Antibody Fv variants against a CoA-binding domain-containing protein

Target sequence: MTFINPSNEEIYSILEKAKRIAVVGLSNKPERTSYHVSQVMQSAGYEIIPVNPVLAGQKILGETVYATLQEVPGQIDIVDIFRRSEFLLDIAKEFNKIDADVFWAQLGIEDEETATYLKEHGHQVIMNRCIKIEYGKMNEVK

Starting Fv sequence: VH: QVQLQESGPGLVKPSETLSLTCTVSGFSISKYAWHWVRQAPGKGLEWLGVIFQDGSTSYNTPFTSRLTISVDTSKNQFSLKLSSVTAADTAVYYCARADFDPLDHWGQGTLVTVSS VL: EIVLTQSPDFQSVTPKEKVTITCRASQSVVPSIHWYQQKPDQSPKLLIKHASFLHSGIPSRFSGSGSGTDFTLTINSLEAEDAATYYCQQTFQLPYTFGQGTKLEIK

Predicted starting complex, target first:
């Protein structure tokens, strides 16, 4: 009933294999958590693809901002979400329509209905975890 | 107002375990990451380790076999235990809160002396 | 492990002057470098977070800059109260590390 994240080993495997991360709710304000977390992941070698309907057409971290997930070209390894929990179900419905592997809601962001929806559609889900922190833990184990 | 306060014995005998508690007021301990940092007399800051929101820990390399950081959520406290101490472990010990990495709140520090 | 090397170790400075302290990382740590001030017999205090962002309540005479491996803390018009030891810290990669410190004294 209650959503349970994948094991730490599964999370590390996801990060080890991933190359392309679409970031939903990436801010253009460098002081925002979404910006500096994404900058860390970009510095670590991941391709960061900003998705933000308000900022579409701008550049964030040197990358073109797409208005929607559907507009992102190609397969996405991780959809990384910095939107409030109340928006998660709508984002999950968009996620279900694209070629993407992992739905990842950041620390402080989770929703049981969204997790149920994604699991019922066969998707891998991570919630309430900071991608930067998990990346750091993965590298410590290595 | 957020306040962190270290407490514990100021004198520890060699080979014994140094044990400190940090009492947190003003915030729930479960919402942040919590660090221990020390400073030997006249020396710089040395990062000891962290306990993350999910209870996982990471320790600086020299301390991996001797250091334990733990949380007691019912008391809003986290603690440090450092086993097998020597005179080299004499330092001021600080607890600190991390707000997405930077240490934005620090305790006052407590001097622990390791001596016979 | 990422080593942070600060320069200089010590500097004697005159009030009103511009002071620059550098921190060089053994590998890129962007943007996860932070600066702390420690006055004698006090706890460290956060000044600059994420390379260039002033922490709440810190005077605007402090600023941070840099990228990649080279980072700078600047005090644009030194005040007597700024006599302290300054540390950089990286949080890009575990274990987290501090620089060795830079002590500023007033002439």
């Amino acid at each position: 009933m209650t959503f349970i994240n994948p094991s730490n080993e599964e999370i590390y495997s996801i990060l080890e294999k991933a190359k392309r991360i679409a970031v939903v709710g990436l801010s253009n304000k460098p002081e925002r958590t979404s910006y500096h977390v994404s900058q860390v992941m970009q510095s670590a070698g991941y391709e960061i693809i900003p998705v933000n309907p308000v900022l579409a057409g701008q550049k964030i971290l040197g990358e073109t901002v797409y208005a929607t997930l559907q507009e992102v070209p190609g397969q996405i390894d991780i959809v990384d979400i910095f939107r409030r929990s109340e928006f998660l179900l709508d984002i999950a419905k968009e996620f279900n329509k694209i070629d993407a592997d992992v739905f990842w809601a950041q620390l402080g962001i989770e929703d049981e209905e969204t997790a149920t929806y994604l699991k019922e559609h066969g998707h891998q889900v991570i919630m309430n975890r900071c991608i930067k922190i998990e990346y750091g833990k993965m590298n410590e184990v290595k | 107002q957020v306040q962190l306060q270290e407490s514990g014995p100021g004198l520890v005998k060699p080979s014994e375990t140094l044990s400190l508690t940090c009492t947190v007021s003003g915030f729930s301990i479960s919402k942040y990451a919590w660090h221990w940092v020390r400073q030997a007399p006249g020396k710089g800051l040395e990062w000891l380790g962290v306990i993350f929101q999910d209870g996982s820990t990471s320790y600086n390399t020299p301390f991996t076999s001797r250091l334990t950081i733990s949380v007691d959520t019912s008391k809003n406290q986290f603690s440090l235990k450092l086993s097998s101490v020597t005179a080299a472990d004499t330092a001021v010990y600080y607890c600190a809160r991390a707000d997405f990495d930077p240490l934005d709140h620090w305790g006052q520090g407590t001097l622990v002396t390791v001596s016979s | 492990e990422i080593v942070l090397t600060q320069s200089p170790d010590f500097q004697s400075v005159t009030p009103k002057e511009k002071v620059t302290i550098t921190c060089r990382a053994s590998q890129s740590v962007v943007p996860s470098i932070h600066w702390y001030q420690q006055k004698p017999d006090q706890s460290p205090k956060l000044l600059i977070k994420h390379a260039s962002f002033l922490h709440s309540g810190i005077p605007s005479r402090f600023s941070g800059s840099g990228s990649g491996t080279d980072f700078t803390l600047t005090i644009n018009s030194l005040e007597a109260e700024d006599a302290a030891t300054y540390y950089c810290q990286q949080t890009f990669q575990l274990p987290y590390t501090f620089g060795q410190g830079t002590k500023l004294e007033i002439k």

All structures and binding effects here come from computation rather than experiment. Numbering is sequential along each chain, with H: and L: marking the binder's heavy and light chains and target residues left unprefixed.

The first variant replaces Q with D at position H:53 in CDR-H2, where the glutamine only grazes L107. Relative to the starting baseline, the replacement makes the predicted interaction weaker and is dropped. The aspartate grazes L107 too, so the contacts do not explain the loss. An added negative charge beside H:D54, already close to E134, may be unfavorable.

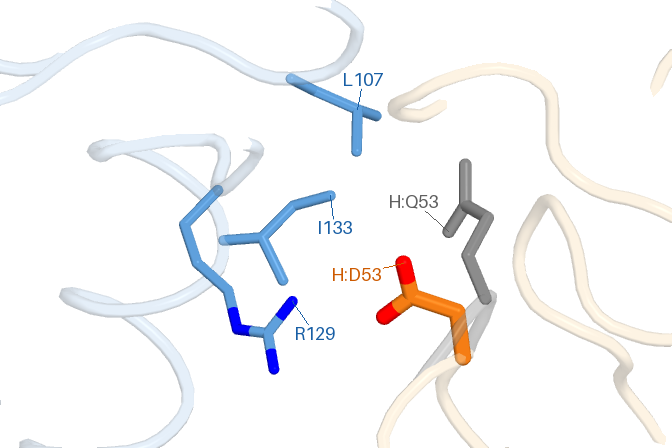
Q to D at H:53 near L107, R129 and I133, with the old side chain gray, the new one orange and target residues blue. In every panel, a dashed line is a polar contact in that particular model; the text follows the consensus of the predictions, so the two can differ.

Next come F to V at position H:52 and D to E at position H:101. H:F52 rests against I133 and K137, while H:D101 in CDR-H3 forms a salt bridge with K132. This binder is predicted to underperform the baseline badly. It cannot be placed reliably on the target. Losing the aromatic surface or lengthening the acid could each be responsible.

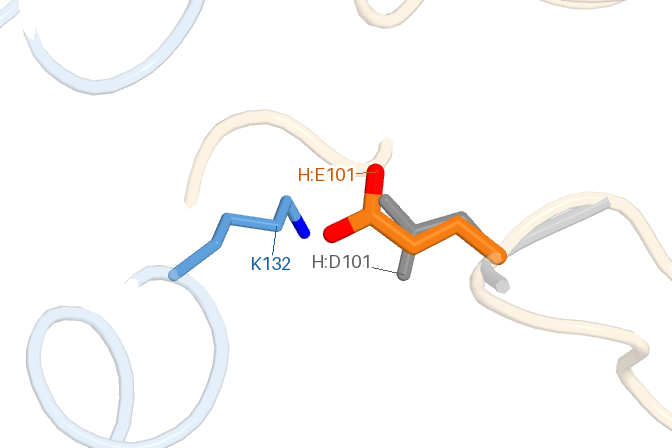
D to E at H:101 beside K132, with the variant superimposed on the baseline pose.

Another variant combines F to V at position H:52, F to V at position L:53 and F to L at position L:92. These rings lie against I133 and K137, P30 and E31, and V40 and S43, respectively. In summary, the prediction is a large setback. No dependable binding geometry emerges. Smaller side chains may leave too little packing surface, though no single replacement can be blamed.

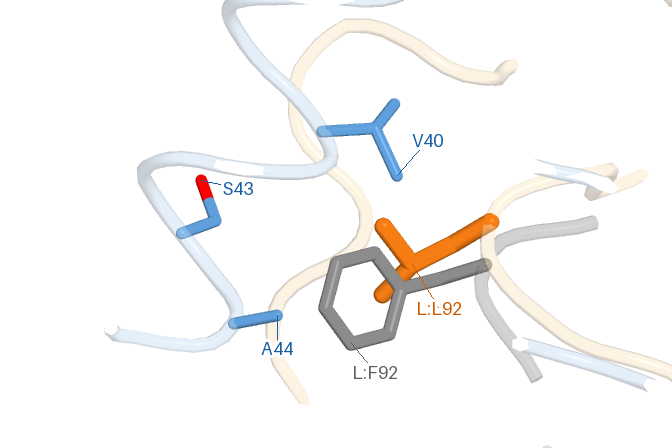
F to L at L:92, shown with V40, S43 and A44.

S to A at position H:58 is paired with L to A at position L:94. The serine hydrogen-bonds to E140, and the CDR-L3 leucine sits against G136 and E140. The pair is expected to leave the Fv binding less tightly. H:A58 hardly reaches E140 and L:A94 retains only E140, although L:F92 picks up A44 and Y135. Removing both a hydroxyl and hydrophobic bulk probably loosens the hold around E140.

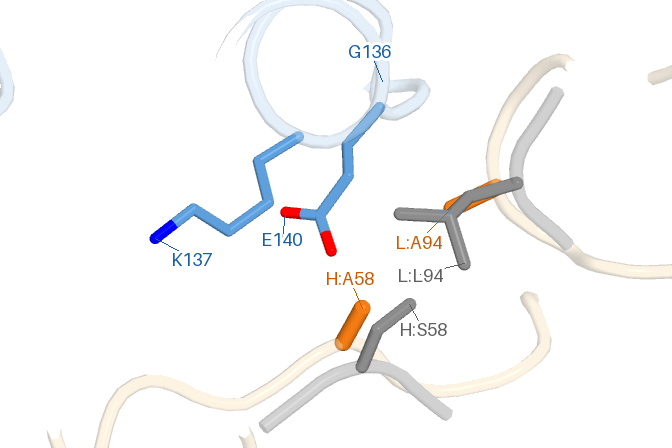
L to A at L:94 and S to A at H:58, with G136, K137 and E140.

Q to F at position H:53 comes with H to S at position L:50. The glutamine brushes L107, and the CDR-L2 histidine leans on the target's H36. The computed result: a much worse binder. Yet H:F53 fits against L107, N128 and R129, and L:S50 hydrogen-bonds to H36. The histidine's packing may be worth more than these gains, or the phenylalanine may carry a cost of its own.

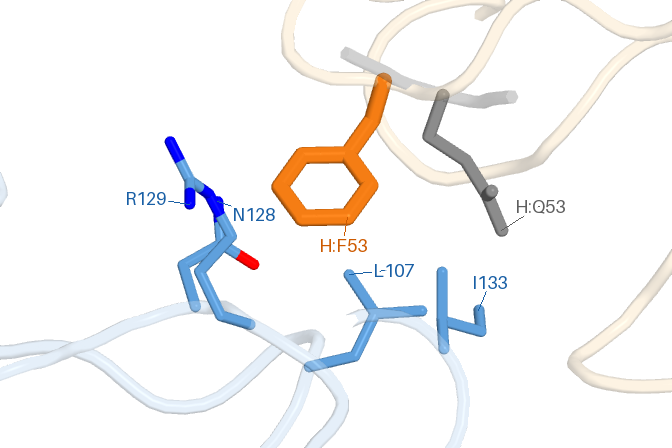
Q to F at H:53 among L107, N128, R129 and I133.

A light-chain variant carries S to I at position L:32, L to V at position L:94 and Y to F at position L:96. L:S32 lightly contacts V40 and K132, L:L94 meets G136 and E140, and L:Y96 just reaches K132. Relative to the baseline, these replacements make the modelled interaction far weaker. The pose is too uncertain to read contacts from. Removing hydroxyls near the charged K132 could contribute, as could shortening the leucine.

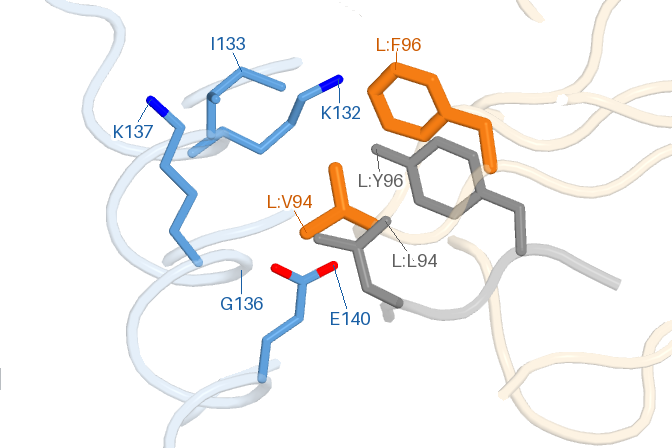
L to V at L:94 and Y to F at L:96, with K132, I133, G136, K137 and E140.

F to T at position L:53 changes a CDR-L2 ring that lies against the target loop residues P30 and E31. The binder with this replacement is predicted to outbind the baseline, until now the starting design, and takes its place. The threonine keeps E31 and gives up P30. A small polar side chain plausibly suits the neighborhood of a glutamate better than a large hydrophobic one.

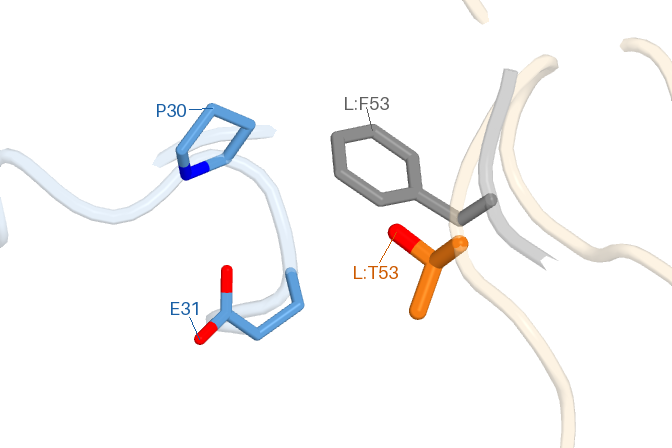
F to T at L:53 beside P30 and E31.

With L:T53 carried forward, D to R at position H:101 changes an aspartate that both packs against K132 and forms a salt bridge with it. The computed outcome amounts to a major setback. No trustworthy pose is found. The likely cause is charge reversal, which puts a long, positive side chain where the lysine had a compact, negative partner.

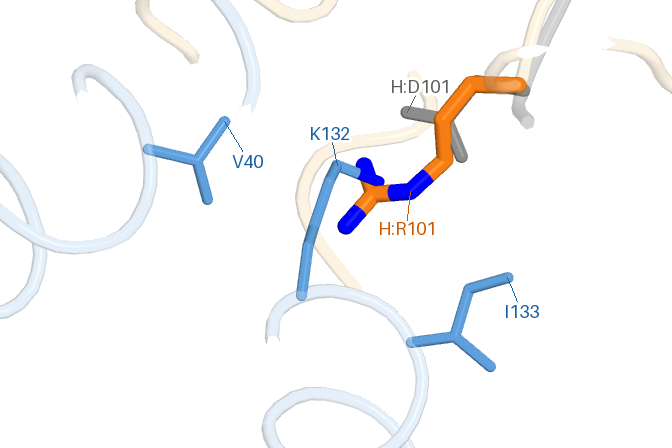
D to R at H:101 with V40, K132 and I133, the variant overlaid on the baseline pose.

The next variant has F to Y at position H:52, D to E at position H:99 and P to S at position L:31. H:F52 contacts I133 and K137, H:D99 has no lasting target contact, and L:P31 in CDR-L1 sits against H36, Q39 and V40. The set is expected to leave the Fv binding more tightly, and all three replacements enter the baseline. H:Y52 keeps the ring's contacts, H:E99 skims L107, and L:S31 hydrogen-bonds to H36 and Q39. Elsewhere, V141 gains packing from L:Q93 and a backbone-to-backbone hydrogen bond with L:L94, while packing is lost between H:D101 and K132 and between L:F92 and S43. Serine may suit the polar side chains of this helix, but the credit cannot be divided.

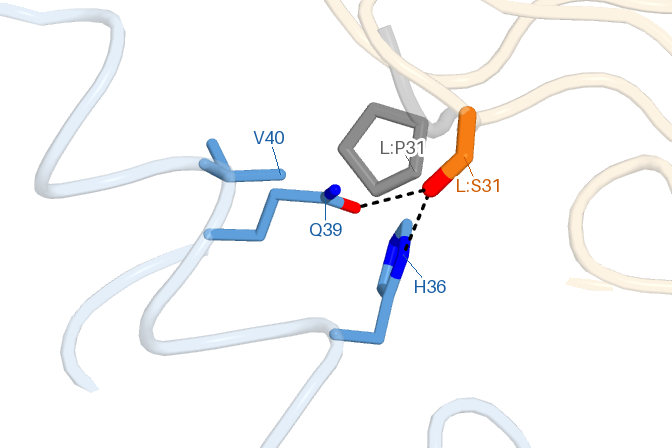
P to S at L:31 alongside H36, Q39 and V40.

D to W at position H:101 is combined with V to S at position L:30. The aspartate pairs with K132, and the valine rests on Q39. The prediction: a far worse binder. Its placement on the target is unresolved. Tryptophan cannot form the salt bridge and may crowd the site, though lost valine packing could add to the damage.

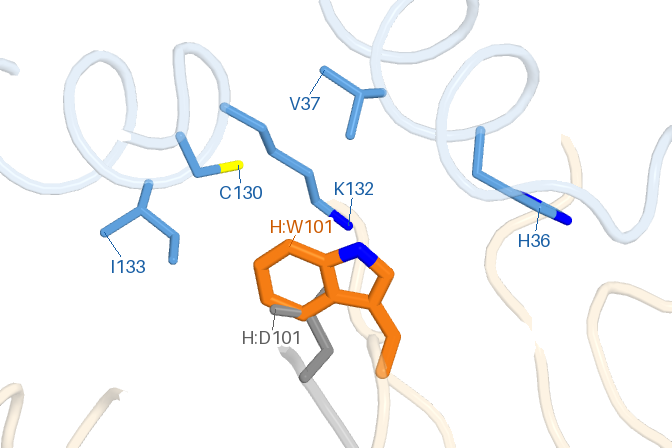
D to W at H:101 among H36, V37, C130, K132 and I133.

L to V at position L:94 is now tested alone. In this baseline the leucine lies against K137 and E140, and its backbone hydrogen-bonds to that of V141. Relative to the baseline, the replacement makes the predicted interaction much weaker. Valine keeps those contacts and L:V30 gains S43, but the H:D54 salt bridge to K137, the H:S58 hydrogen bond to E140 and the L:Q93 contact with V141 disappear. The longer leucine may hold this stretch of the target where neighboring binder residues can engage it.

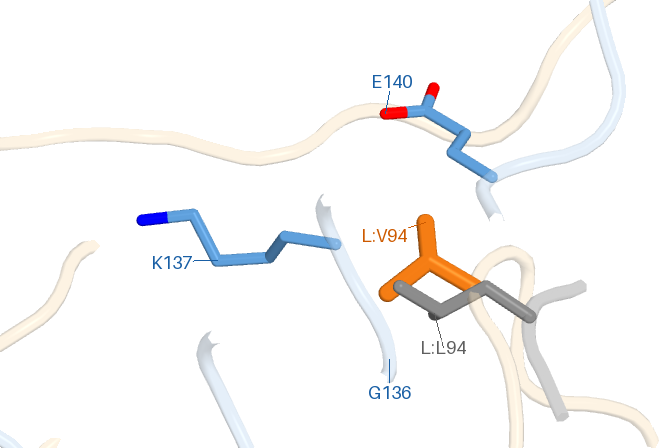
L to V at L:94 near G136, K137 and E140.

D to E at position H:101 is joined by T to I at position L:91 and L to N at position L:94. H:D101 pairs with K132, L:T91 makes a backbone hydrogen bond to the same lysine, and L:L94 engages K137, E140 and V141. In the model, this binder falls far short of the baseline. Both links to K132 survive, and H:E101 adds packing and a hydrogen bond with H36. L:N94 contacts and hydrogen-bonds to E140 but loses K137 and V141, and L:Q93 also leaves V141. The new polar contacts apparently fail to offset these losses, and the longer acid may itself fit poorly.

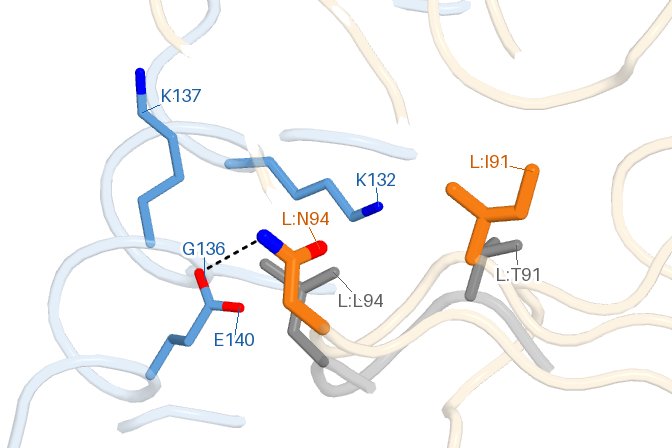
L to N at L:94 and T to I at L:91, with K132, G136, K137 and E140.

Another set is S to W at position H:56, S to D at position H:58 and S to D at position L:31. These serines hydrogen-bond to K137, to E140, and to H36 and Q39, respectively. In summary, a severe setback is predicted. The model settles on no reliable arrangement. Tryptophan may be too bulky beside K137, and an aspartate facing E140 would be expected to repel it.

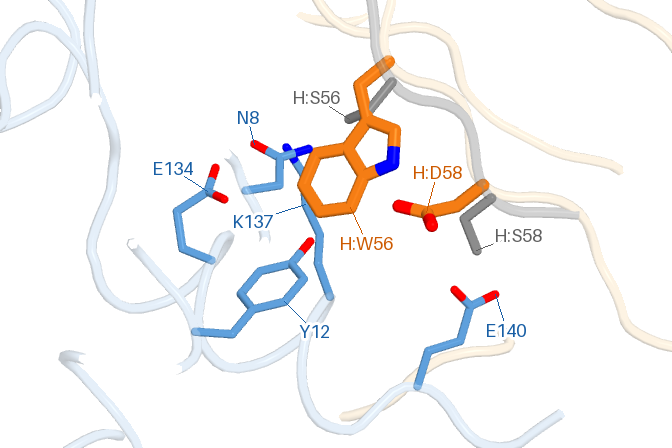
S to W at H:56 and S to D at H:58, overlaid on the baseline pose with N8, Y12, E134, K137 and E140.

Within CDR-H3, F to L at position H:100 accompanies P to Y at position H:102. The phenylalanine nestles among V37, C130, K132 and I133, while the proline has no consistent target contact. The pair is expected to leave the Fv binding more tightly, and both replacements join the baseline. H:L100 packs only against C130, H:Y102 makes no persistent contact, and a hydrogen bond to K132 now comes from L:S32 instead of the L:T91 backbone. The contacts do not readily explain the gain. Either replacement might let the loop sit more comfortably.

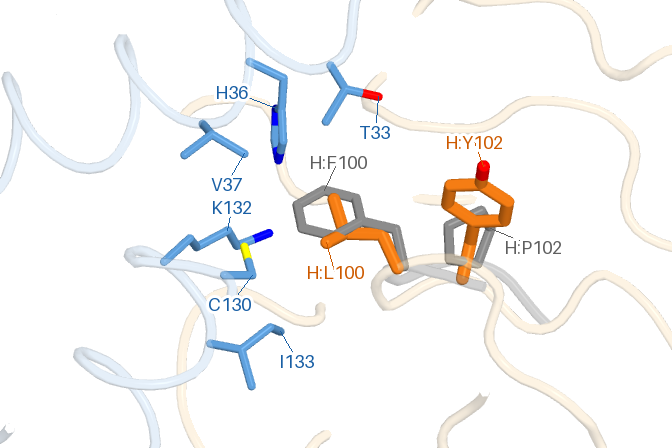
F to L at H:100 and P to Y at H:102, with T33, H36, V37, C130, K132 and I133.

L to F at position H:100 is tried with V to I at position L:30 and L to A at position L:94. H:L100 touches C130, L:V30 lies along Q39, V40 and S43, and L:L94 holds K137, E140 and V141. The modelled result: a much worse binder. H:F100 spreads over T33, H36, V37, C130, K132 and I133, and L:I30 keeps the valine's partners. L:A94 retains only E140, L:Q93 loses V141, and L:H50 loses a hydrogen bond to H36. Given the result for valine alone at L:94, shortening that leucine is a likely contributor.

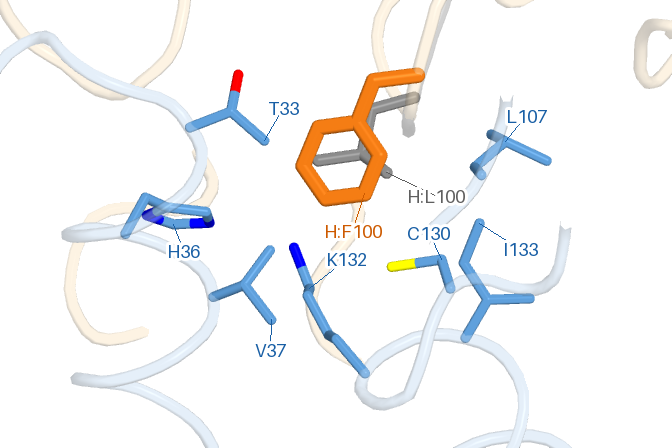
L to F at H:100 among T33, H36, V37, L107, C130, K132 and I133.

L to N at position H:100 comes with T to R at position L:53 and Q to T at position L:93. The old residues contact C130, E31 and V141, respectively. Relative to the baseline, these replacements make the computed interaction far weaker. H:N100 only skims T33, L107, C130 and I133, L:R53 meets E31 without forming a salt bridge, and L:T93 has no stable contact. The hydrogen bonds from L:H50 to H36 and from L:L94 to V141 also vanish. A polar amide probably suits the largely hydrophobic patch around C130 poorly, and releasing V141 may compound this.

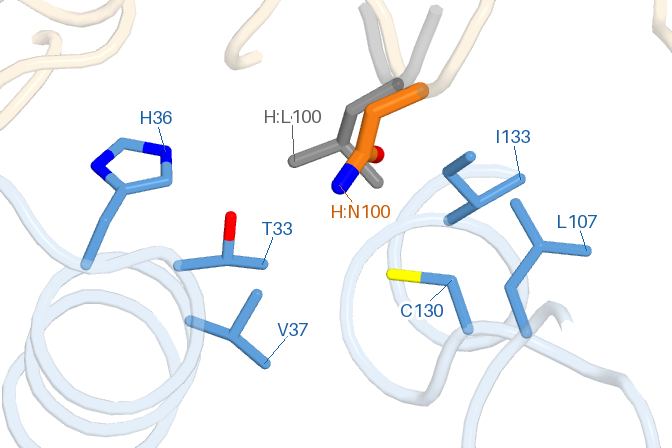
L to N at H:100 among T33, H36, V37, L107, C130 and I133.

The best design overall carries H:Y52, H:E99, H:L100, H:Y102, L:S31 and L:T53. It is predicted to bind far better than the start, and its interface is modelled with confidence.

Final Fv sequence: VH: QVQLQESGPGLVKPSETLSLTCTVSGFSISKYAWHWVRQAPGKGLEWLGVIYQDGSTSYNTPFTSRLTISVDTSKNQFSLKLSSVTAADTAVYYCARAELDYLDHWGQGTLVTVSS VL: EIVLTQSPDFQSVTPKEKVTITCRASQSVVSSIHWYQQKPDQSPKLLIKHASTLHSGIPSRFSGSGSGTDFTLTINSLEAEDAATYYCQQTFQLPYTFGQGTKLEIK

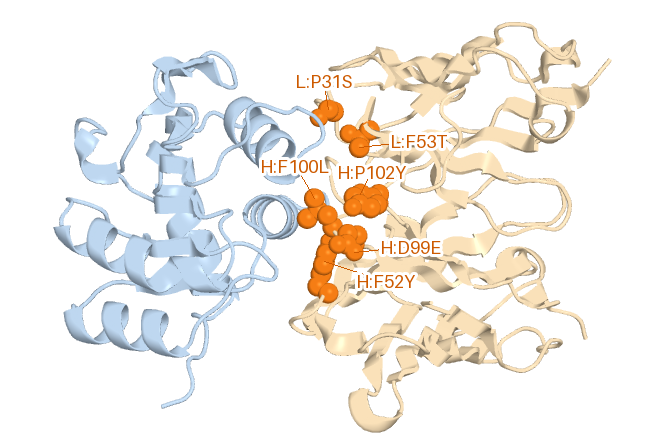
The whole final complex, with the target pale blue, the binder pale orange and side chains that differ from the start as orange spheres.

The predictions favor a binder that grips the helix around K132 and K137 and the loop beyond it. Single replacements give the clearest support to aspartate at H:101, paired with K132, and leucine at L:94, lying against K137 and E140 with its backbone bonded to V141. Every variant that changes either one ranks lower. Around them, the favored design has an aromatic ring at H:52 against I133 and K137, an acid at H:54 bridging R129 and K137, serines at H:56, H:58 and L:32 for hydrogen bonds, and glutamine at L:93 against V141.

On the helix around H36, the predictions favor polar partners at L:S31 and L:H50, with hydrophobic packing from L:V30 and L:F92 near V40. Leucine serves at H:100 beside C130. These preferences rest on combined replacements, so they are less certain than that for threonine over phenylalanine at L:53. The models argue against positive charge or bulk at H:101, shorter or polar residues at L:94, an acid at H:53 and, more tentatively, an acid facing E140. A longer list of contacts does not by itself mean tighter predicted binding.